The target is a DUF2262 domain-containing protein from Bacillales.

Target sequence: MINFEDILHKRLVLSRPLSKNEAEKLNLTNTYFGDEEENSLPKQWFCSIDIEDWKDVEIFVQGNMEKPNEKFIEMAGKILDNFQQHLSRALKYLKEFFPTQEVENYDLSAISFGKLINFDDYLFKGFTIAFIYGDYPYAFQFKVKFKENGWPIGFEGGPL

Starting minibinder sequence: GFRRRTSNPGLDPEVMREFEELFREIYDALRDGDERAFKRVLEKIMDLQEEHGPRAWMEVWKEN

In silico complex, binder last:
Amino acid sequence: MINFEDILHKRLVLSRPLSKNEAEKLNLTNTYFGDEEENSLPKQWFCSIDIEDWKDVEIFVQGNMEKPNEKFIEMAGKILDNFQQHLSRALKYLKEFFPTQEVENYDLSAISFGKLINFDDYLFKGFTIAFIYGDYPYAFQFKVKFKENGWPIGFEGGPL
Amino acid sequence: GFRRRTSNPGLDPEVMREFEELFREIYDALRDGDERAFKRVLEKIMDLQEEHGPRAWMEVWKEN
């Protein structure tokens, strides 16, 4: 039995510190999310894991300087236990917007767990599944946003 | 304190309009499966983003 929660506890390491510009690009400043002015900027904790037949899947979990957030690790364990279902939901969701694109055109790149912002600027707990479309120099990334309940609610796209 | 996110402070409205047009174009190219248009428009997005930074594109996507 694979216990993804235990794997994440063991393997997650703090990602390099982000510059102010990089944090702003990722919407991680307290000012932009309505967080308190305290120094509780979210940090990203990172590892690569194998999930079923998918190898070296990059995983990011929000936390603070000391550790990844325990609740987000718990969520990640539950979502990853049913990873194929959530991956299928992400691909089906993108198909609704881009029906001419075959599922093979989207290459899984990463999964991120933590607080997300929706289009109404409301923060919620959830995750994103990210795909790379195309090849250098025309690579494009899609990020499908999910609520904690495992259902997609939107997506973003842009250059790498 | 709590702060509402201000839409695009310091961003040139003309730059925002350019990104909005490019957003529509790349969305249509992806929907239609038009690879030539996709590559052409993506190149324009990358060039404009190099000139003005990444925030304008992120805001365009968020608002559309």

Every structure and every outcome described here comes from computation, and none has been measured.

We begin with D32H/M46I. The binder's Asp32, on its first helix, only grazes target Thr100, while its Met46, on the second helix, rests against target Pro159. Judge this variant: does predicted binding drop?

Result: No, it holds steady, and the starting design remains the parent, the design we build on. Both new residues keep the old contacts, so isoleucine seems an adequate nonpolar partner for the proline. The binder shifts, and its Arg31 reaches target Pro99 and the Phe97 backbone.

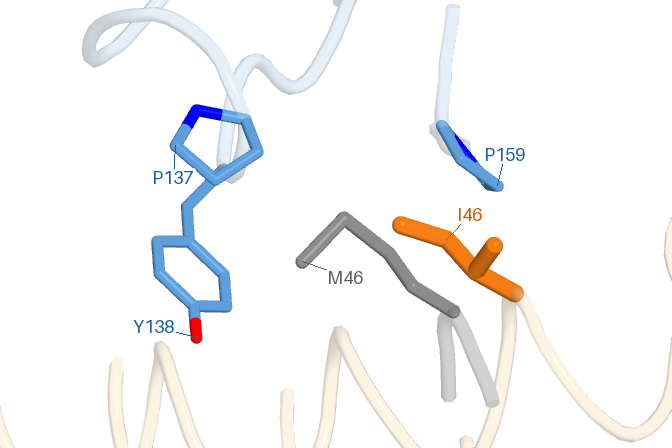
M46I is shown with the old side chain in gray, the new one in orange, and target Pro137, Tyr138 and Pro159 in blue. Dashes in these pictures mark polar contacts in a single prediction; the text counts only contacts that most of the models share.

The binder's Leu42, on the second helix, lies against target Tyr138, Phe140 and Pro159. Should we consider L42Q a downgrade from the parent?

Result: Yes, a predicted downgrade, so leucine stays. Glutamine keeps those neighbors and hydrogen bonds to the target backbone at Tyr138 and Ala139, while binder Glu43 engages Tyr138 in a shifted pose. The new bonds probably fail to repay the cost of taking an amide out of water and placing it among rings.

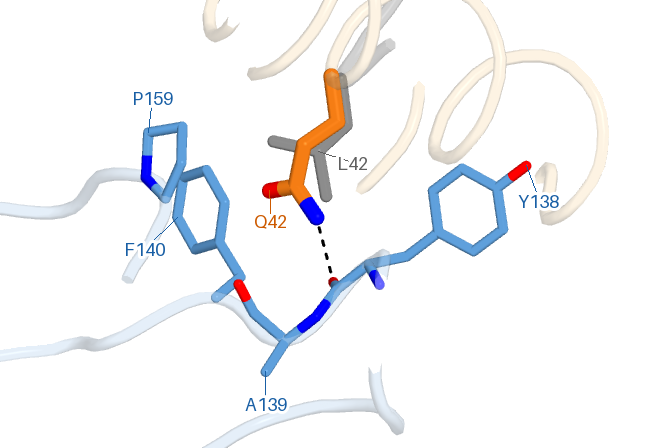
L42Q is shown with target Tyr138, Ala139, Phe140 and Pro159.

Phe2, on the binder's first strand, has no lasting contact with the target in this parent. Is the F2D variant expected to be worse at binding?

Result: No, it is computed to be equivalent, and the parent stands. Aspartate finds no steady partner either, which may explain why so different a side chain is tolerated. Elsewhere, binder Pro54 meets target Asn21.

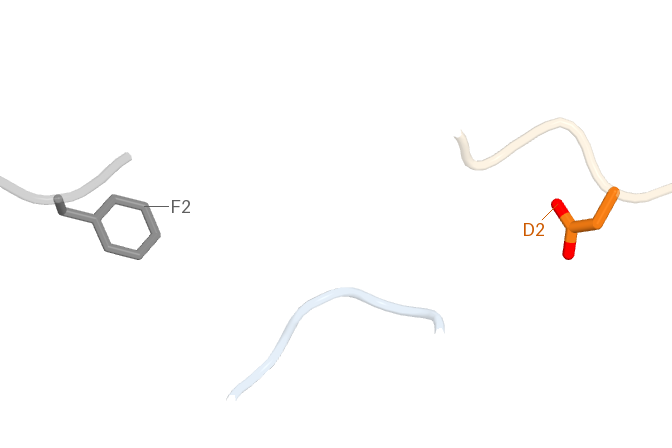
F2D is shown with the old binder laid onto the new pose and no target residue near enough to draw.

Tyr27, on the binder's first helix, leans on target Phe98. What is Y27W likely to do to binding?

Result: Likely enhance it, the prediction says, and this variant becomes the parent. Tryptophan keeps target Phe98 and also reaches Phe97 and Phe155, while binder Pro54 meets target Asn21. The larger ring system plausibly covers more of this cluster of phenylalanines, shielding it from water.

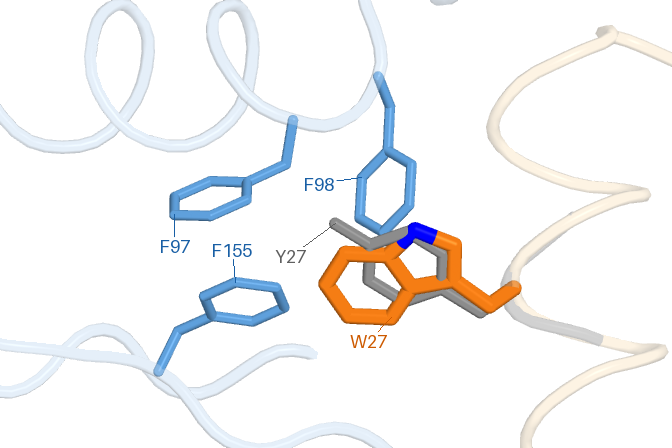
Y27W appears beside target Phe97, Phe98 and Phe155.

The binder's Phe38, on the second helix, sits against target Tyr133 and Phe140. Can you identify the impact of F38I on binding strength?

Result: Predicted binding strength decreases sharply, and we keep phenylalanine. Isoleucine touches Tyr133 but no longer Phe140. Binder Leu30 now contacts that ring, yet loses its backbone hydrogen bond to target Thr100. A shorter, branched side chain apparently cannot span the two aromatics as a flat ring does.

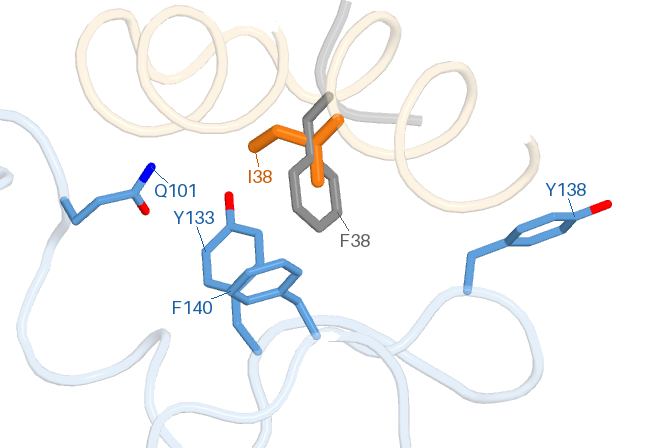
F38I is shown among target Gln101, Tyr133, Tyr138 and Phe140.

This step returns to binder Leu42 and its target neighbors Tyr138, Phe140 and Pro159. What is your verdict on L42F: a help, a hindrance, or neither?

Result: Neither, really, as modelled, so the parent is unchanged. Phenylalanine adds target Pro137 and Ala139 to those contacts. The pose shifts, and binder Trp61 trades a hydrogen bond to the target's Phe155 backbone for one to Gly157. Taken with glutamine, this suggests that nonpolar character matters more here than extra size.

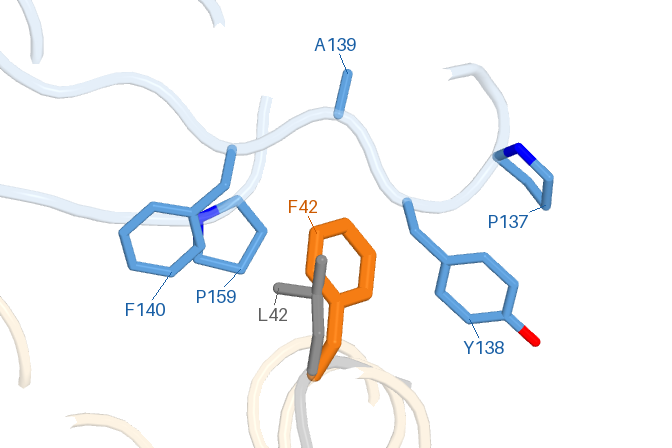
L42F is shown with target Pro137, Tyr138, Ala139, Phe140 and Pro159.

Arg55, in a binder loop, forms a salt bridge with target Glu24. Judge the R55K variant: does predicted binding drop?

Result: No, it holds steady, and arginine stays. Lysine makes the same salt bridge, so in this pose either positive side chain seems to serve.

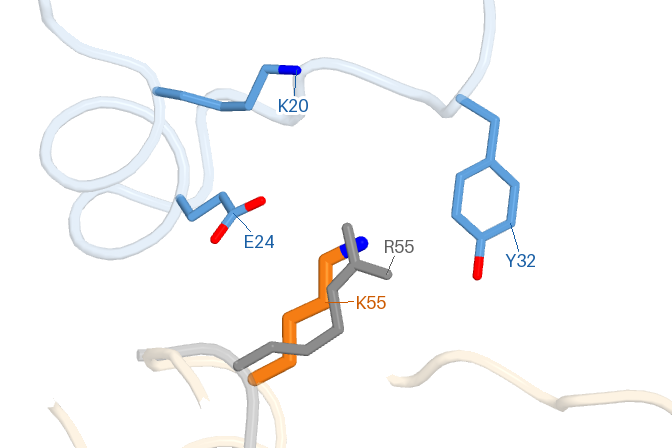
R55K appears near target Lys20, Glu24 and Tyr32.

The binder's Asp32 makes only glancing contact with target Thr100. Should D32E be considered a downgrade from the parent?

Result: No, the prediction is essentially a lateral move, and we do not carry it forward. Glutamate keeps both the charge and the faint contact, which probably leaves the target little to distinguish. Binder Arg31 gains a hydrogen bond to the target's Phe97 backbone, without evident benefit.

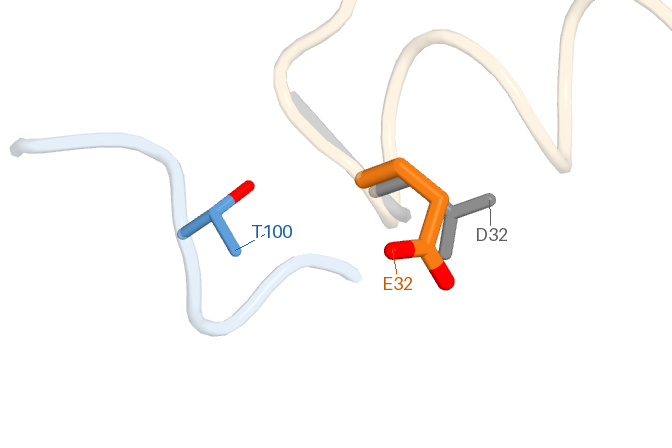
D32E is shown next to target Thr100.

Now take W27Y/E43D. Binder Trp27 covers target Phe97, Phe98 and Phe155, while binder Glu43, on the second helix, just brushes target Tyr138. Is this variant expected to bind worse than the parent?

Result: No, it is predicted to be better, and it becomes the parent. The restored tyrosine touches Phe97 and Phe98, and the aspartate lies against Tyr138 and hydrogen bonds to it. The binder resettles: its Phe2 meets target Phe97, its Arg5 forms a salt bridge with target Asp121, and its Glu35 hydrogen bonds to target Tyr133, while its Pro54 and Trp57 give up contacts.

Notice that this design differs from the start only by E43D, so that change earns the gain over the start. The shorter side chain may hold its carboxylate better placed for Tyr138, though the new pose could also contribute.

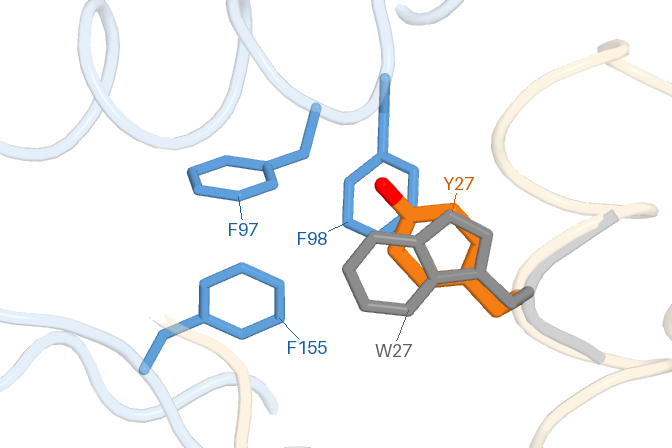
W27Y is shown with target Phe97, Phe98 and Phe155.

Binder Phe38 bridges target Tyr133 and Phe140. Glu59, on the binder's second strand, touches target Phe119 and lies near the like charge of target Glu156. What is F38P/E59V likely to do to binding?

Result: Likely diminish it greatly, by this prediction, and neither change is kept. Valine contacts Phe119 and Glu156 without the repulsion, but proline has no steady contact, and the bonds from binder Arg5 and Glu35 disappear. Proline removes the aromatic ring and tends to disrupt helices. Given F38I, it is the likelier culprit, although this step cannot separate the two changes.

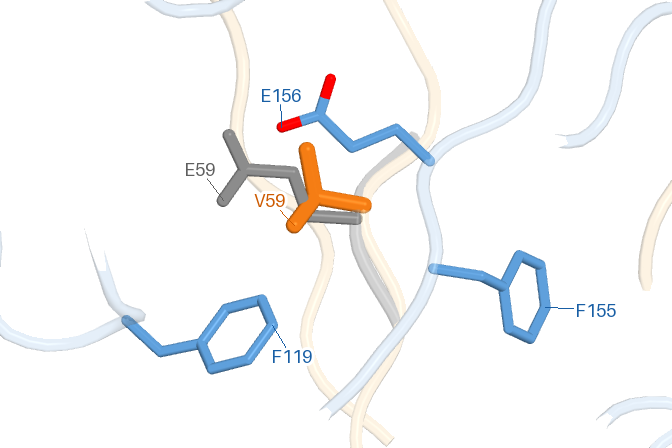
E59V appears with target Phe119, Phe155 and Glu156.

Lys39, on the binder's second helix, lies along target Tyr138. Val60, on its second strand, touches target Phe97 and Phe155 and pairs with the latter backbone to backbone. Can you identify the impact of K39N/V60I on binding strength?

Result: Computed binding strength decreases steeply, so the parent stays. Asparagine still touches Tyr138, but isoleucine holds none of valine's contacts, including the backbone bond. The pose shifts, and binder Phe2 and Tyr27 both leave target Phe97. Perhaps the extra bulk unseats the strand, but the loss of lysine may share the blame.

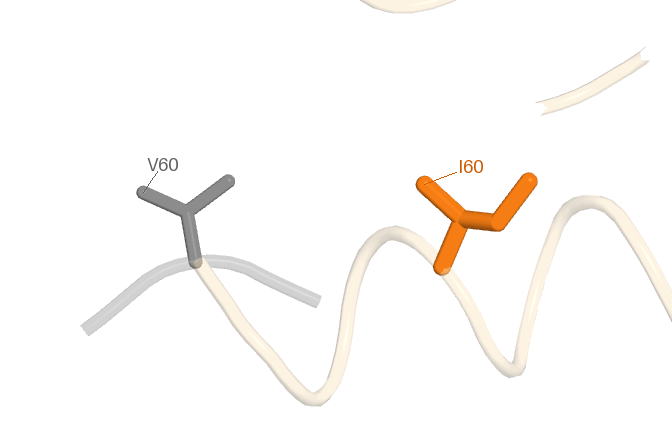
V60I is shown with the old binder laid onto the new pose and no target residue within drawing range.

Consider D32L/K39R, where binder Asp32 skims target Thr100 and binder Lys39 rests on target Tyr138. Your verdict, please: a help, a hindrance, or neither?

Result: A large predicted hindrance, and we keep neither change. The new side chains have the same partners as the old, so local contacts do not explain it. The binder moves, however: its Phe2 and Tyr27 lose target Phe97, and its Arg55 loses a hydrogen bond to the target's Pro159 backbone. We cannot tell which change drives this.

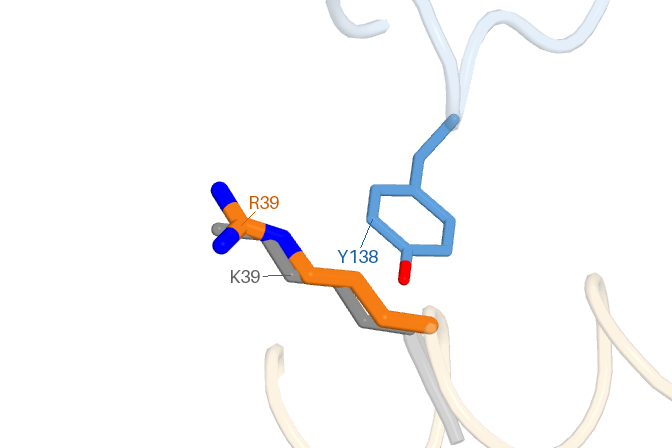
K39R is shown beside target Tyr138.

Glu35, on the binder's second helix, hydrogen bonds to target Tyr133. Judge the E35I variant: does predicted binding drop?

Result: No, it holds steady, and the parent is retained. The isoleucine side chain cannot make that bond and hardly reaches Tyr133. The bond therefore seems dispensable, perhaps because water can satisfy the tyrosine about as well.

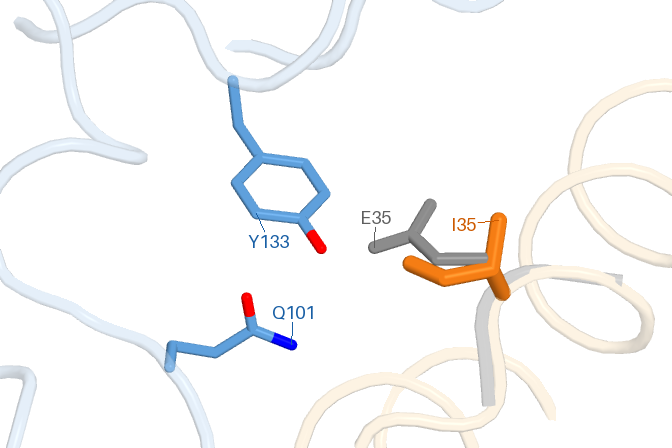
E35I appears with target Gln101 and Tyr133.

In this parent, binder Phe2 touches target Phe97, and binder Tyr27 touches target Phe97 and Phe98. Should we regard F2V/Y27F as a downgrade?

Result: Yes, a large predicted downgrade, and both changes are dropped. The new phenylalanine keeps tyrosine's partners, but valine has no lasting contact. As the pose shifts, binder Arg5 loses its salt bridge to target Asp121, and binder Arg55 its bond to target Pro159. Either the missing ring or the missing hydroxyl could be responsible. F2D was neutral, but in a parent where Phe2 was not engaged.

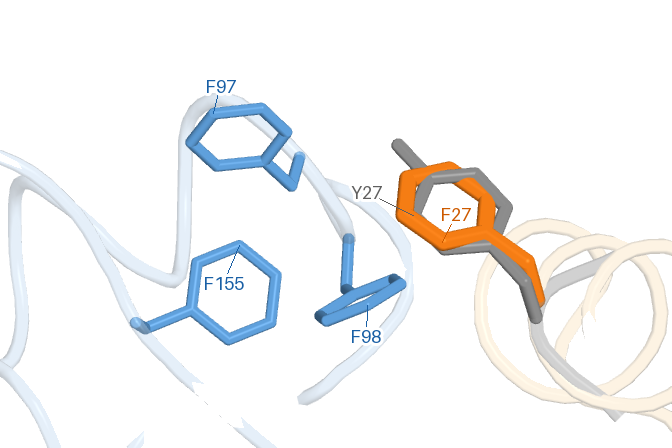
Y27F is shown against target Phe97, Phe98 and Phe155.

Gln49, on the binder's second helix, contacts target Pro159. Is the Q49M variant expected to bind worse than the parent?

Result: Yes, it is computed to be worse, and glutamine stays. Methionine also contacts Pro159, so the immediate neighborhood offers no explanation. The cost may lie in a shifted pose, where binder Phe2, Arg55 and Trp57 lose their respective contacts with target Phe97, Pro159 and Glu156, even though Trp57 gains target Gly157.

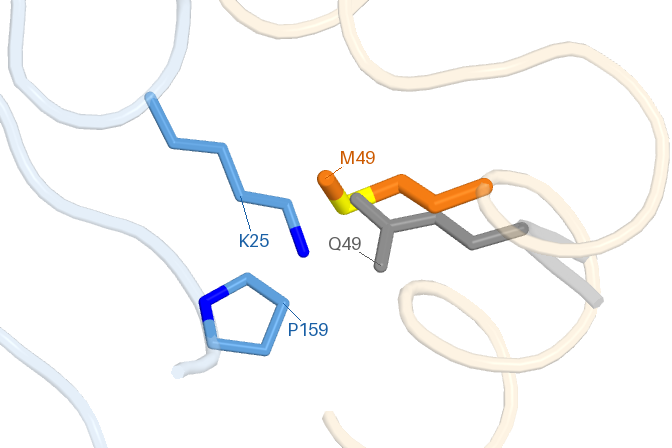
Q49M is shown with target Lys25 and Pro159.

Pro54, in the loop before the binder's second strand, scarcely reaches target Asn21. What is P54V likely to do to binding?

Result: Likely enhance it, as modelled, and this variant becomes the parent. Valine itself has no steady target contact. Elsewhere, binder Phe23 meets target Pro159, binder Leu30 meets target Phe140, and the backbone of binder Lys62 hydrogen bonds to target Tyr93, although binder Phe2 leaves target Phe97. The benefit appears indirect: removing proline's constraint may let the loop and strand settle more comfortably.

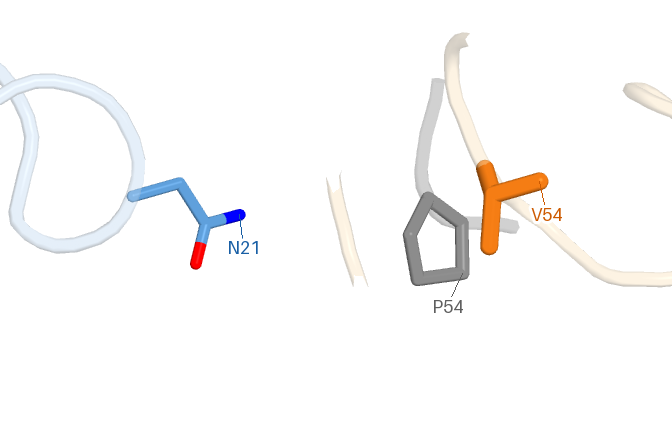
P54V appears near target Asn21.

Phe23, on the binder's first helix, now rests on target Pro159. Could you give me your verdict on F23Y: a help, a hindrance, or neither?

Result: A predicted hindrance, so phenylalanine stays. Tyrosine contacts target Phe140 and Gly158 instead of Pro159. Binder Phe2 and Arg5 gain contacts, but binder Arg55 loses its bond to the target's Leu160 backbone, and binder Lys62 no longer lies against target Tyr93. The added hydroxyl may fit poorly in this largely nonpolar spot and displace the ring.

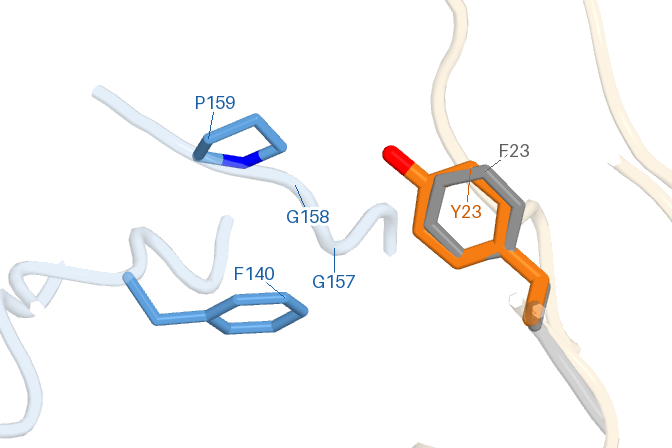
F23Y is shown with target Phe140, Gly157, Gly158 and Pro159.

The best design of the series is the starting sequence with E43D/P54V. It is predicted to bind far better than the start, and its interface is modelled with confidence.

Final sequence: GFRRRTSNPGLDPEVMREFEELFREIYDALRDGDERAFKRVLDKIMDLQEEHGVRAWMEVWKEN

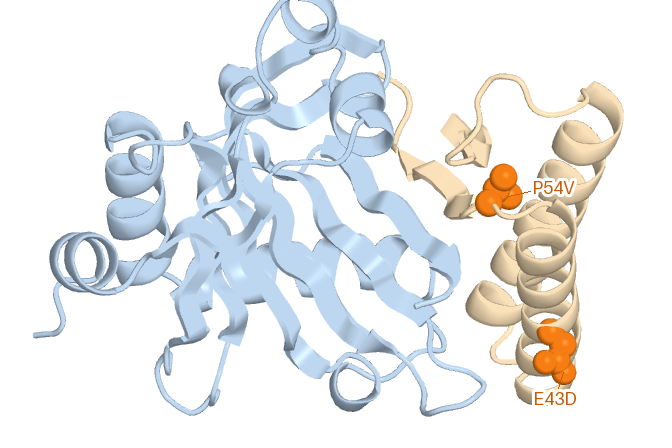
The whole final complex is shown with the target in pale blue, the binder in pale orange, and the side chains changed by E43D/P54V as orange spheres.

So what does this target want from a binder? The predictions favor a nonpolar helical face over its aromatic residues and Pro159. Binder Tyr27 covers target Phe97 and Phe98, binder Leu30 and Phe38 meet target Tyr133 and Phe140, and binder Phe23, Leu42, Ile45 and Met46 gather around target Pro159. On the binder, phenylalanine is favored at 23 and 38, leucine or phenylalanine at 42, and a large aromatic at 27, where tryptophan beats tyrosine in the starting design but is untested alongside Asp43.

Around that core, the predictions favor aspartate at binder position 43, bonded to target Tyr138, and valine over proline at 54. In the final model, binder Met58 and Val60 pair with the target backbone at Gly157 and Phe155, binder Arg3 and Arg5 form salt bridges with target Asp121, and binder Lys62 forms one with target Glu96.

They disfavor glutamine at binder position 42, isoleucine at 38, tyrosine at 23 and methionine at 49. The pairs F38P/E59V, K39N/V60I, D32L/K39R and F2V/Y27F all fare far worse, though no single change in them is isolated. Extra contacts alone do not ensure a better prediction, so judge each change by what happens across the whole interface.